Student: The target's chain ends in a phenylalanine, and much of this antibody seems to gather around it. What are we looking at?

Tutor: The target is a CcdB family protein from a Sphingomonas species, possibly one domain of it. The binder is an antibody Fv, a VH paired with a VL. Every structure and ranking here is computed by a model, and none has been tested in the laboratory.

Student: Here are the two starting points, with residues numbered straight along each chain.

Target: MAQFDAVKLRSGEFVVVLQSDLVDYLPTRLVAPLVPIDEAPSKVDRLNPIVTIDGRQYLIAVHLAATVPARQIGPTEMMLRDYDFMIKAALDILISGF

Starting binder: VH: QVQLVQSGAEVKKPGSSVKVSCKASGGSFRKNIISWVRQAPGQGLEWMGGILPINGTTNYAQKFQGRVTITADESTSTAYMELSSLRSEDTAVYYCARHSYFGDDDPSIWGQGTMVTVSS VL: DIQMTQSPSTLSASVGDRVTITCRASRDVSPWLAWYQQKPGKAPKLLIYLASKLQSGVPSRFSGSGSGTEFTLTISSLQPDDFATYYCQQLLAGPPFTFGGGTKVEIK

Predicted complex (target, then binder):
């Protein structure tokens, strides 16, 4: 499990790991939900980046970021490292604005 | 309708500074990025930097870092770009433009441009 | 910084021609790409945003396509009003919001 990995939680939710690998010793992980695009608003928004995982599109609901126990993190479904710039920019909207 | 109106043309000597204003009317000022883009005669468009007025956060292109200062005054809905240590290659038309940063429903709106001529 | 490369730099065409302009990004910017039209002495005018969405009031002969690092502006049947310079700009969340070098469309 690494930063920007798409994983399923033991409870079944599909999420992306936001937690920096520098602090991977912590007992918690900051994550954001991956929402299938057909269940999401039609408006494209920088706060909610769109990614493709196994041919399906998902919205990253960055405004719904939360912490979970590290033991809840399941196996990596896909590495979203190539979207790192986009995901970080979405977080910056929440934290600093620009 | 949203409009961006810029200050008038300027003639400057090398080594001096110029400050160009960009007044927004009709629409949200504080939640949209105000960018500055320049175009030298016969050349393409070059992004210089921008500001988010709601919190004053700025970002500058590396080429202009240290010479450009972008500010915003919410009370007058006006953004400013100041370029220092002017050289002849800074002769250009300077545009302000508003981009919707949080949603992309709003069109890009451009000011009319301000000609800055740097000559001895 | 994300470099944007436009081709061709100049294009000669006749009224009625199908015109295609290409923009390449140094990394994936999809869908955060815009196309602008600029005539001499005027500010740029937005044509296409989000790579493929037509701006209100822009004629339907203009279309945008592409994803990832390669994007295309197409004019299906060139009109006299379309002789201008065209620019792409990447707007991936995070500055600098760089432009392509431009494509001048000239009358043949």
């Amino acid at each position: 499990m690494a930063q920007f990995d798409a994983v399923k939680l033991r409870s079944g939710e599909f999420v992306v790991v936001l937690q920096s690998d520098l602090v991977d010793y912590l007992p918690t992980r900051l994550v954001a939900p991956l929402v299938p695009i057909d269940e999401a608003p039609s408006k494209v928004d920088r706060l909610n980046p769109i990614v493709t995982i196994d041919g399906r599109q998902y919205l990253i609901a960055v405004h719904l970021a939360a912490t979970v126990p590290a033991r809840q993190i399941g196996p990596t479904e896909m590495m979203l490292r190539d979207y790192d710039f986009m995901i970080k920019a979405a977080l910056d909207i929440l934290i600093s604005g620009f | 309708q949203v409009q961006l109106v810029q200050s008038g043309a300027e003639v400057k000597k090398p080594g001096s500074s110029v400050k160009v204003s960009c007044k927004a009317s009709g629409g949200s000022f504080r939640k949209n990025i105000i960018s500055w883009v320049r175009q030298a005669p016969g050349q393409g468009l070059e992004w210089m930097g921008g500001i988010l007025p709601i919190n004053g956060t700025t970002n500058y292109a590396q080429k202009f870092q240290g010479r450009v200062t972008i500010t915003a005054d919410e009370s007058t809905s006006t953004a400013y770009m100041e370029l220092s240590s002017l050289r002849s290659e800074d002769t250009a038309v300077y545009y302000c433009a508003r981009h919707s940063y949080f949603g992309d429903d709003d069109p890009s709106i451009w000011g009319q441009g301000t000609m800055v001529t740097v000559s001895s | 910084d994300i470099q944007m490369t436009q081709s061709p730099s100049t294009l000669s065409a006749s009224v009625g021609d199908r015109v295609t302009i290409t923009c390449r990004a140094s990394r994936d910017v999809s869908p955060w790409l815009a196309w602008y039209q600029q005539k001499p002495g005027k500010a740029p005018k937005l044509l296409i945003y989000l790579a493929s969405k037509l701006q209100s009031g822009v004629p339907s002969r203009f279309s945008g396509s592409g994803s990832g690092t390669e994007f295309t502006l197409t004019i299906s049947s060139l009109q006299p009003d379309d002789f201008a310079t065209y620019y792409c700009q990447q707007l991936l969340a995070g500055p600098p919001f760089t432009f392509g070098g431009g494509t001048k469309v000239e009358i043949k």

Tutor: That last residue is the target's Phe98. In the starting model, VH Ile33, Leu52, Thr57, Asn59 and Tyr101 lie against it, as do VL Pro95 and Phe97. Beside it, the target's Arg46 meets both chains. Further along, VL reaches a stretch holding Asp82, Asp84, Phe85 and Met86, where greasy and acidic residues sit side by side.

Student: The first step pairs two VH mutations, p.Ile51Arg in CDR-H2 and p.Asp104Gly in CDR-H3. What were those residues doing?

Tutor: Little directly: Ile51 grazes the target's Phe98, and Asp104 grazes its Val44. The pair is predicted to be deleterious, so the starting design remains the current lead. The model doesn't place either new residue with confidence, so no new contacts can be read. A charged arginine may suit the greasy surroundings of Phe98 poorly, but the two mutations can't be separated.

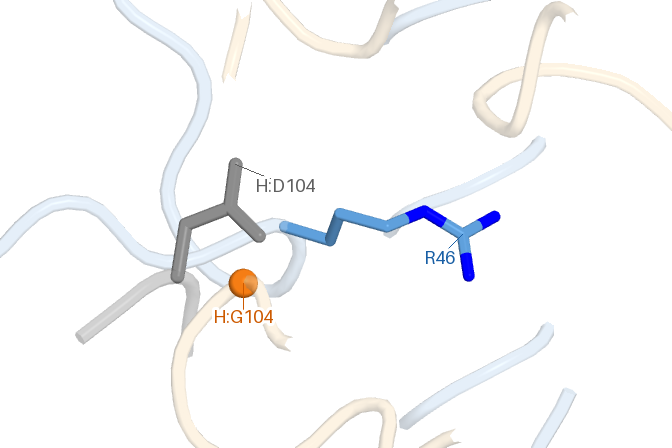
VH p.Asp104Gly, with the target's Arg46; the old side chain is gray, the new one orange and the target's residues blue. The close-ups each come from a single predicted structure, whose polar contacts are dashed; the description keeps to bonds found in a majority of the models.

Student: Next comes VL p.Trp32Glu, in CDR-L1. What does the tryptophan touch?

Tutor: It lies across the target's Val44, Asp45 and Arg46. By the score, the glutamate version is inferior to the current lead, which is kept. Glu32 has no reliable position in the model. The likely cost is the broad aromatic surface, which a small acidic side chain can't replace.

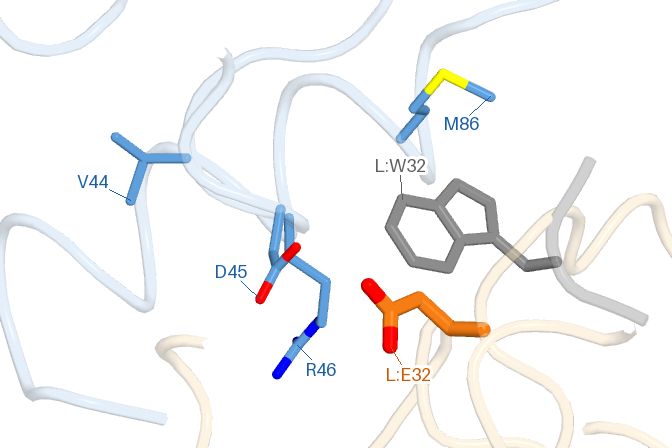
VL p.Trp32Glu, with the target's Val44, Asp45, Arg46 and Met86.

Student: Then VL p.Arg27Pro, also in CDR-L1. What is at stake?

Tutor: Arg27 forms a salt bridge with the target's Asp84, hydrogen-bonds through its side chain to the backbone of Asp82, and rests on Phe85. Proline here is predicted to be deleterious, and the lead doesn't change. The model gives no trustworthy placement for Pro27. Proline has no charge to offer Asp84, which probably accounts for at least part of the loss.

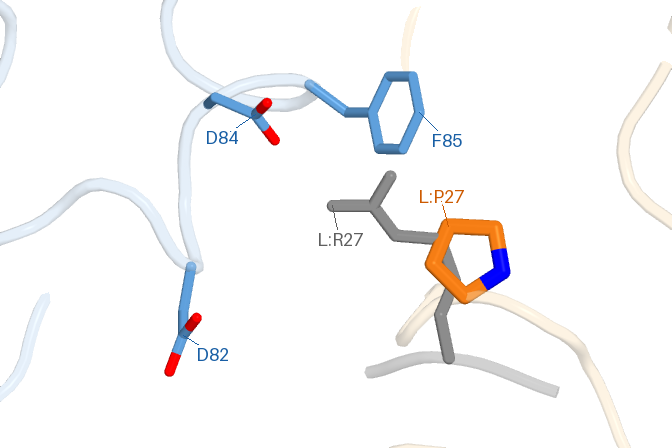
VL p.Arg27Pro, with the target's Asp82, Asp84 and Phe85.

Student: The next step is VL p.Leu92Arg, in CDR-L3. There are acids nearby, so could an arginine find a partner?

Tutor: Leu92 itself packs against the target's Phe85 and Met86, which are both greasy. The mutation is inferior by the score, and Leu92 stays. No contact for Arg92 is predicted with confidence, so a new partner can't be claimed. Losing a greasy side chain from a greasy patch is the simplest explanation.

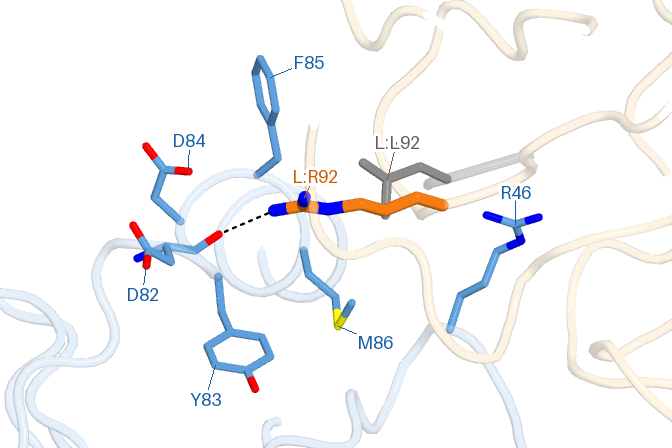
VL p.Leu92Arg, with the target's Arg46, Asp82, Tyr83, Asp84, Phe85 and Met86.

Student: Back to position 27, now with VL p.Arg27Leu. Leucine is greasy, and Phe85 is right there.

Tutor: The starting contacts are the same: the charge pairing with Asp84, the hydrogen bond to Asp82's backbone and the packing on Phe85. Leucine is also predicted to be deleterious, so Arg27 is retained. Leu27 isn't confidently positioned either. Like proline, it lacks the positive charge, and its greasiness doesn't appear to compensate.

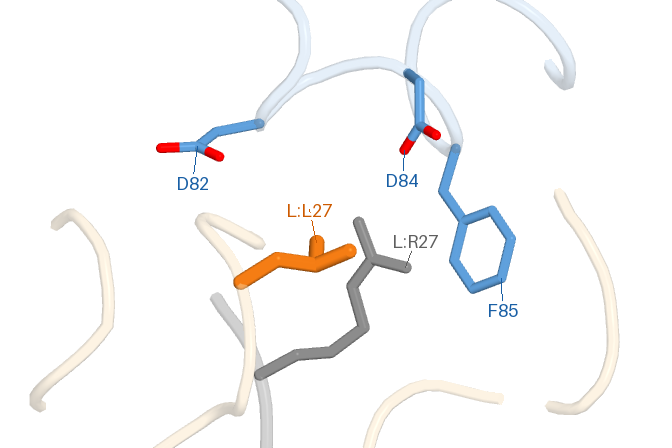
VL p.Arg27Leu, with the target's Asp82, Asp84 and Phe85.

Student: This step joins VH p.Tyr101Trp with VL p.Ala93Lys, both in third CDR loops. What did the old residues contribute?

Tutor: Tyr101 packs on the target's Arg46, Ile93 and Phe98, and its backbone hydrogen-bonds to Arg46. Ala93 touches Arg46 and Ala89. Together the mutations are predicted to be beneficial, and the double mutant becomes the current lead. Trp101 packs on Arg46 and Phe98, while Lys93 forms a salt bridge with Asp92 and lies along Phe85 and Lys88. VL Pro31 also picks up Val44. The new charge pairing is a plausible source of the gain, though this step alone can't divide the credit.

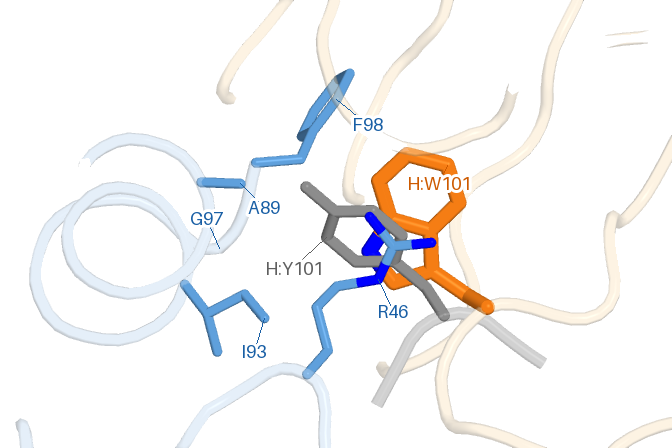
VH p.Tyr101Trp, with the target's Arg46, Ala89, Ile93, Gly97 and Phe98.

Student: Now VL p.Gly94Ser, right beside the new lysine. Did the glycine touch anything?

Tutor: Nothing steadily. Even so, serine is superior by the score and is carried forward. Ser94 only skims the target's Phe98. Elsewhere, Trp101 now packs on Ile93 and its side chain hydrogen-bonds to Gly97's backbone, while Lys93 no longer packs on Lys88. The benefit may come through those shifts, but the contacts don't settle it.

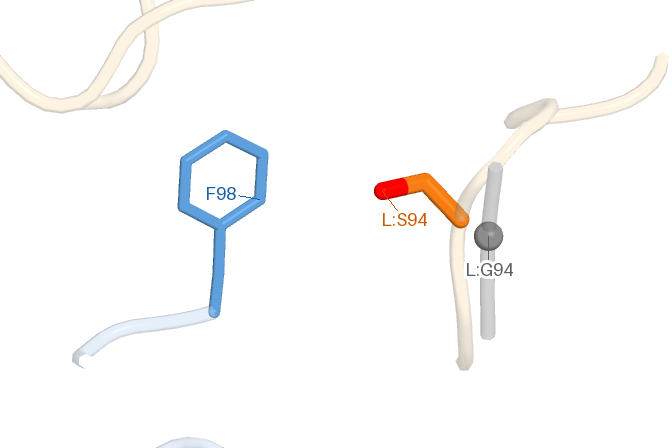
VL p.Gly94Ser, with the target's Phe98.

Student: The next mutation is VL p.Asp28Ile, in CDR-L1. What does the aspartate do in the current lead?

Tutor: It packs on the target's Met86. Isoleucine is predicted to be beneficial, and it joins the current lead. Ile28 packs on Asp82 and Tyr83 instead. Removing a negative charge from a neighbourhood that holds the target's Asp82 and Asp84 probably helps.

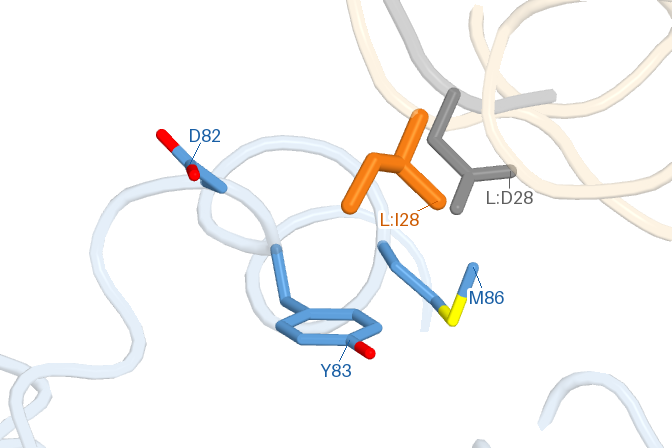
VL p.Asp28Ile, with the target's Asp82, Tyr83 and Met86.

Student: Two VH mutations in CDR-H3 come together here: p.Phe102Leu and p.Asp105Glu. What do they replace?

Tutor: In the current lead, Phe102 just brushes the target's Asp45, while Asp105 forms a salt bridge with Lys43. The pair is predicted to be neutral, so the lead is unchanged. Leu102 packs on Ile93, but Glu105 loses the salt bridge and merely grazes Val44. A greasy gain may offset a charge loss, though the pair alone can't show that.

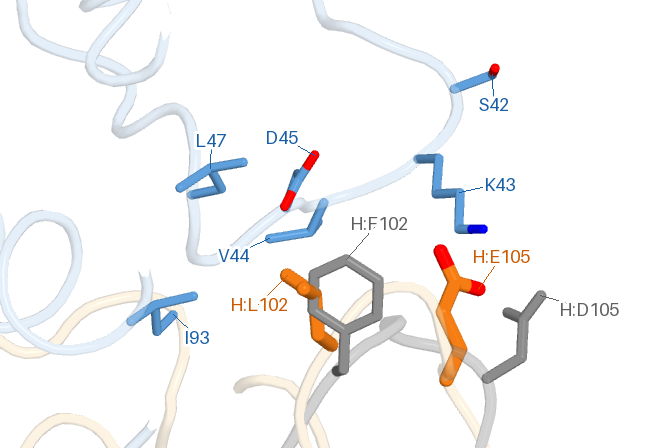
VH p.Phe102Leu and p.Asp105Glu, with the target's Ser42, Lys43, Val44, Asp45, Leu47 and Ile93.

Student: Then VL p.Lys93Ala puts the original alanine back. What would the lysine give up?

Tutor: Its salt bridge with the target's Asp92 and its packing on Phe85. The reversal is inferior by the score, so Lys93 stays. Ala93 makes only faint contact with Phe85, Met86 and Ala89. This isolates the position: the lysine helps in the current lead, most likely by answering Asp92's negative charge. The tryptophan's own share remains unknown.

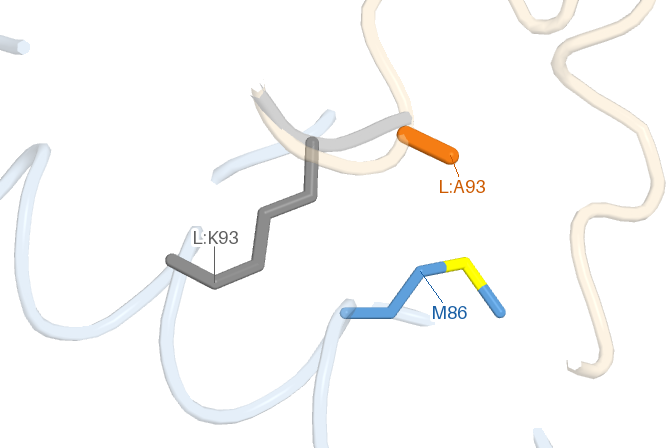
VL p.Lys93Ala, with the target's Met86.

Student: What about VL p.Ser30Gly, in CDR-L1?

Tutor: Ser30 only grazes the target's Met86. Glycine makes no appreciable difference to the ranking, and the current lead is kept. Gly30 has the same slight contact with Met86, so there was probably little side-chain contribution to lose.

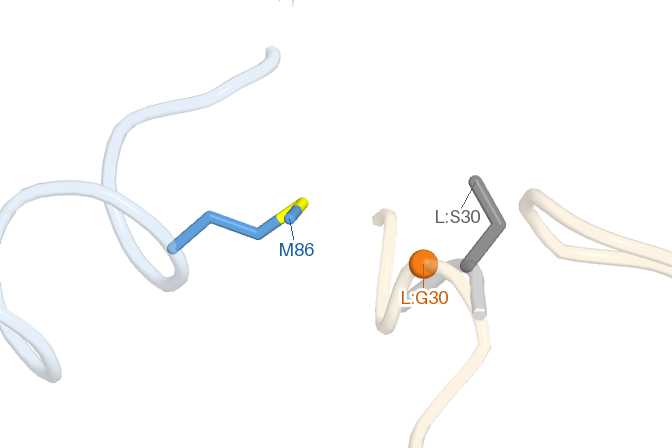
VL p.Ser30Gly, with the target's Met86.

Student: Here VH p.Asp105Glu returns without its companion. Does the acid's length matter?

Tutor: Asp105 holds the salt bridge with the target's Lys43. Glutamate alone is predicted to be neutral, and the lead again stands. Glu105 has no steady contact with the target, so that salt bridge seems to carry little weight in the ranking. It also suggests that p.Phe102Leu changed little in the earlier pair.

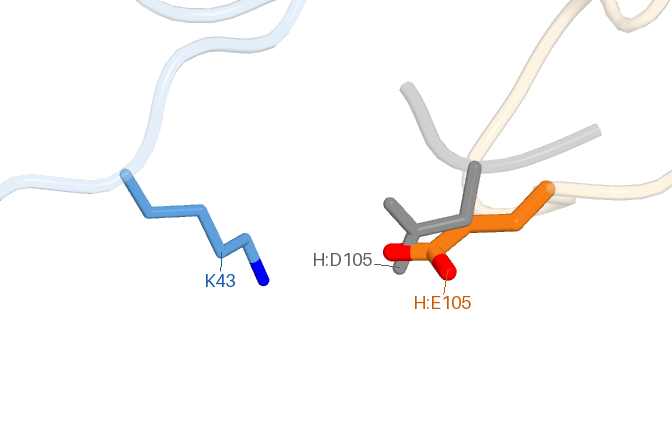
VH p.Asp105Glu, with the target's Lys43.

Student: This step combines VH p.Gly50Asp in CDR-H2 with VL p.Phe97Arg in CDR-L3. Both seem close to Phe98.

Tutor: They are: Gly50 grazes it and Phe97 packs on it. The pair is predicted to be strongly deleterious, and the current lead is retained. Neither new side chain is placed reliably. Bringing charge to a greasy, aromatic spot is a likely problem, but the share of each mutation is unknown.

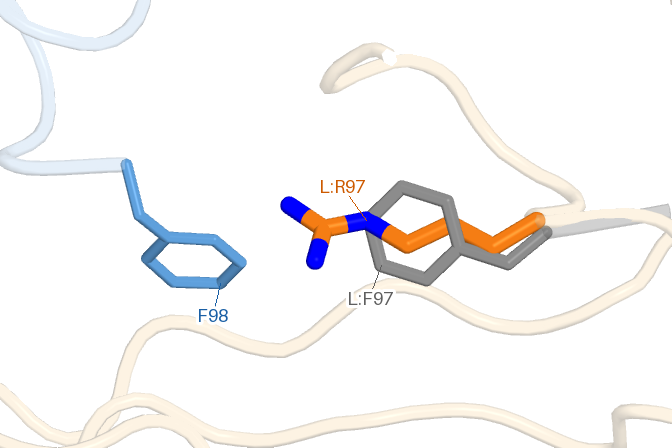
VL p.Phe97Arg, with the target's Phe98.

Student: Another cross-chain pair: VH p.Ile33Ala in CDR-H1 and VL p.Leu91Arg in CDR-L3. What did these residues hold?

Tutor: Ile33 packs on the target's Phe98, and Leu91's backbone hydrogen-bonds to Arg46. The double mutant is far inferior by the score, so neither mutation is adopted. Ala33 has no steady contact. Arg91 keeps the backbone bond but sets its positive charge near Arg46's. Asn59 also loses its hydrogen bond to Phe98's backbone, and Trp101 its packing on Arg46 and Ile93. Lost greasy contact and like-charge repulsion could both contribute; the pair doesn't separate them.

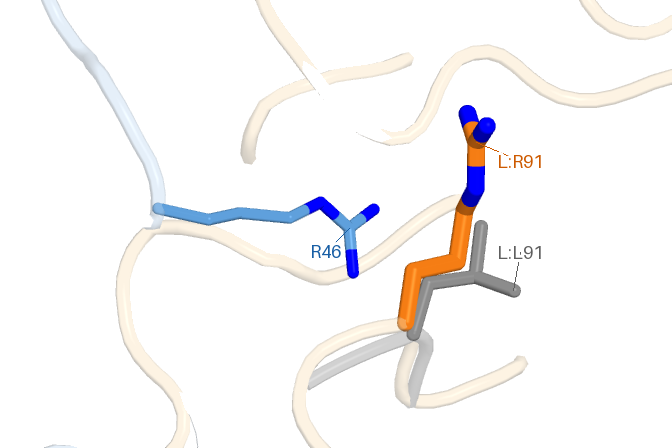
VL p.Leu91Arg, with the target's Arg46.

Student: Position 27 once more, with VL p.Arg27Trp. Could a large aromatic succeed here?

Tutor: In the current lead, Arg27 pairs with the target's Asp84 and packs on Phe85. Tryptophan is predicted to be strongly deleterious, and Arg27 stays. Trp27 does pack on Asp82 and Phe85, yet the salt bridge to Asp84 is gone, and so is the one between Lys93 and Asp92. Contact area seems a poor substitute for positive charge here.

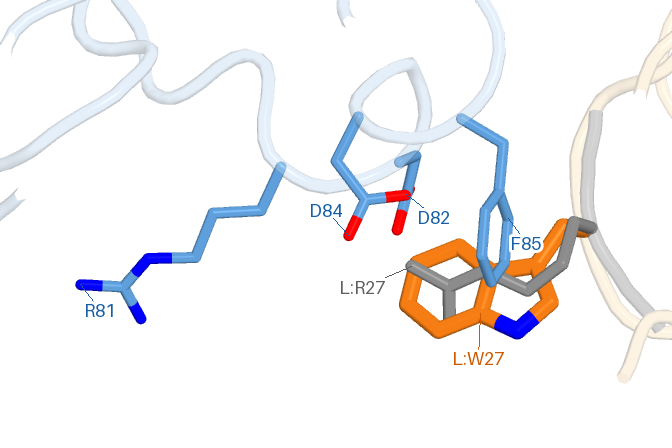
VL p.Arg27Trp, with the target's Arg81, Asp82, Asp84 and Phe85.

Student: So which design finishes on top?

Tutor: The one carrying VH p.Tyr101Trp with VL p.Ala93Lys, p.Gly94Ser and p.Asp28Ile. It ranks far above the starting design, with moderate confidence in its modelled interface. Whether it truly binds is unknown.

Final binder: VH: QVQLVQSGAEVKKPGSSVKVSCKASGGSFRKNIISWVRQAPGQGLEWMGGILPINGTTNYAQKFQGRVTITADESTSTAYMELSSLRSEDTAVYYCARHSWFGDDDPSIWGQGTMVTVSS VL: DIQMTQSPSTLSASVGDRVTITCRASRIVSPWLAWYQQKPGKAPKLLIYLASKLQSGVPSRFSGSGSGTEFTLTISSLQPDDFATYYCQQLLKSPPFTFGGGTKVEIK

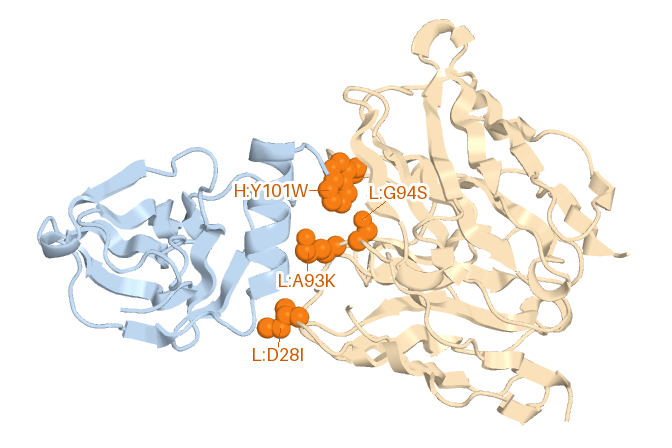
The whole final complex, with the target pale blue, the binder pale orange and the side chains that differ from the start shown as orange spheres.

Student: What does this target want from a binder, then?

Tutor: The predictions favor three things. Around the target's Phe98, they favor greasy and aromatic side chains, such as VH Ile33, Leu52 and Trp101 and VL Phe97, with VH Asn59 bonding to the backbone there. Shrinking or charging this area went with losses, though always in paired mutations, and Trp101 was never tested alone.

Facing the target's acids, they favor positive charge. VL Arg27 opposite Asp84 outranks proline, leucine and tryptophan, and VL Lys93 opposite Asp92 outranks alanine. A negative charge at VL 28 is best avoided, since isoleucine ranks higher.

Between these regions, VL Trp32 should stay broad and aromatic across Val44, Asp45 and Arg46, and VL Leu92 should stay greasy against Phe85 and Met86. An arginine at VL 91, close to Arg46, looks risky, though its effect was never isolated. VL Ser30 and VH Asp105 tolerate the changes tried, so they offer room to vary. Nearby acids alone don't justify a positive charge: it needs a position that can reach them without giving up greasy contact.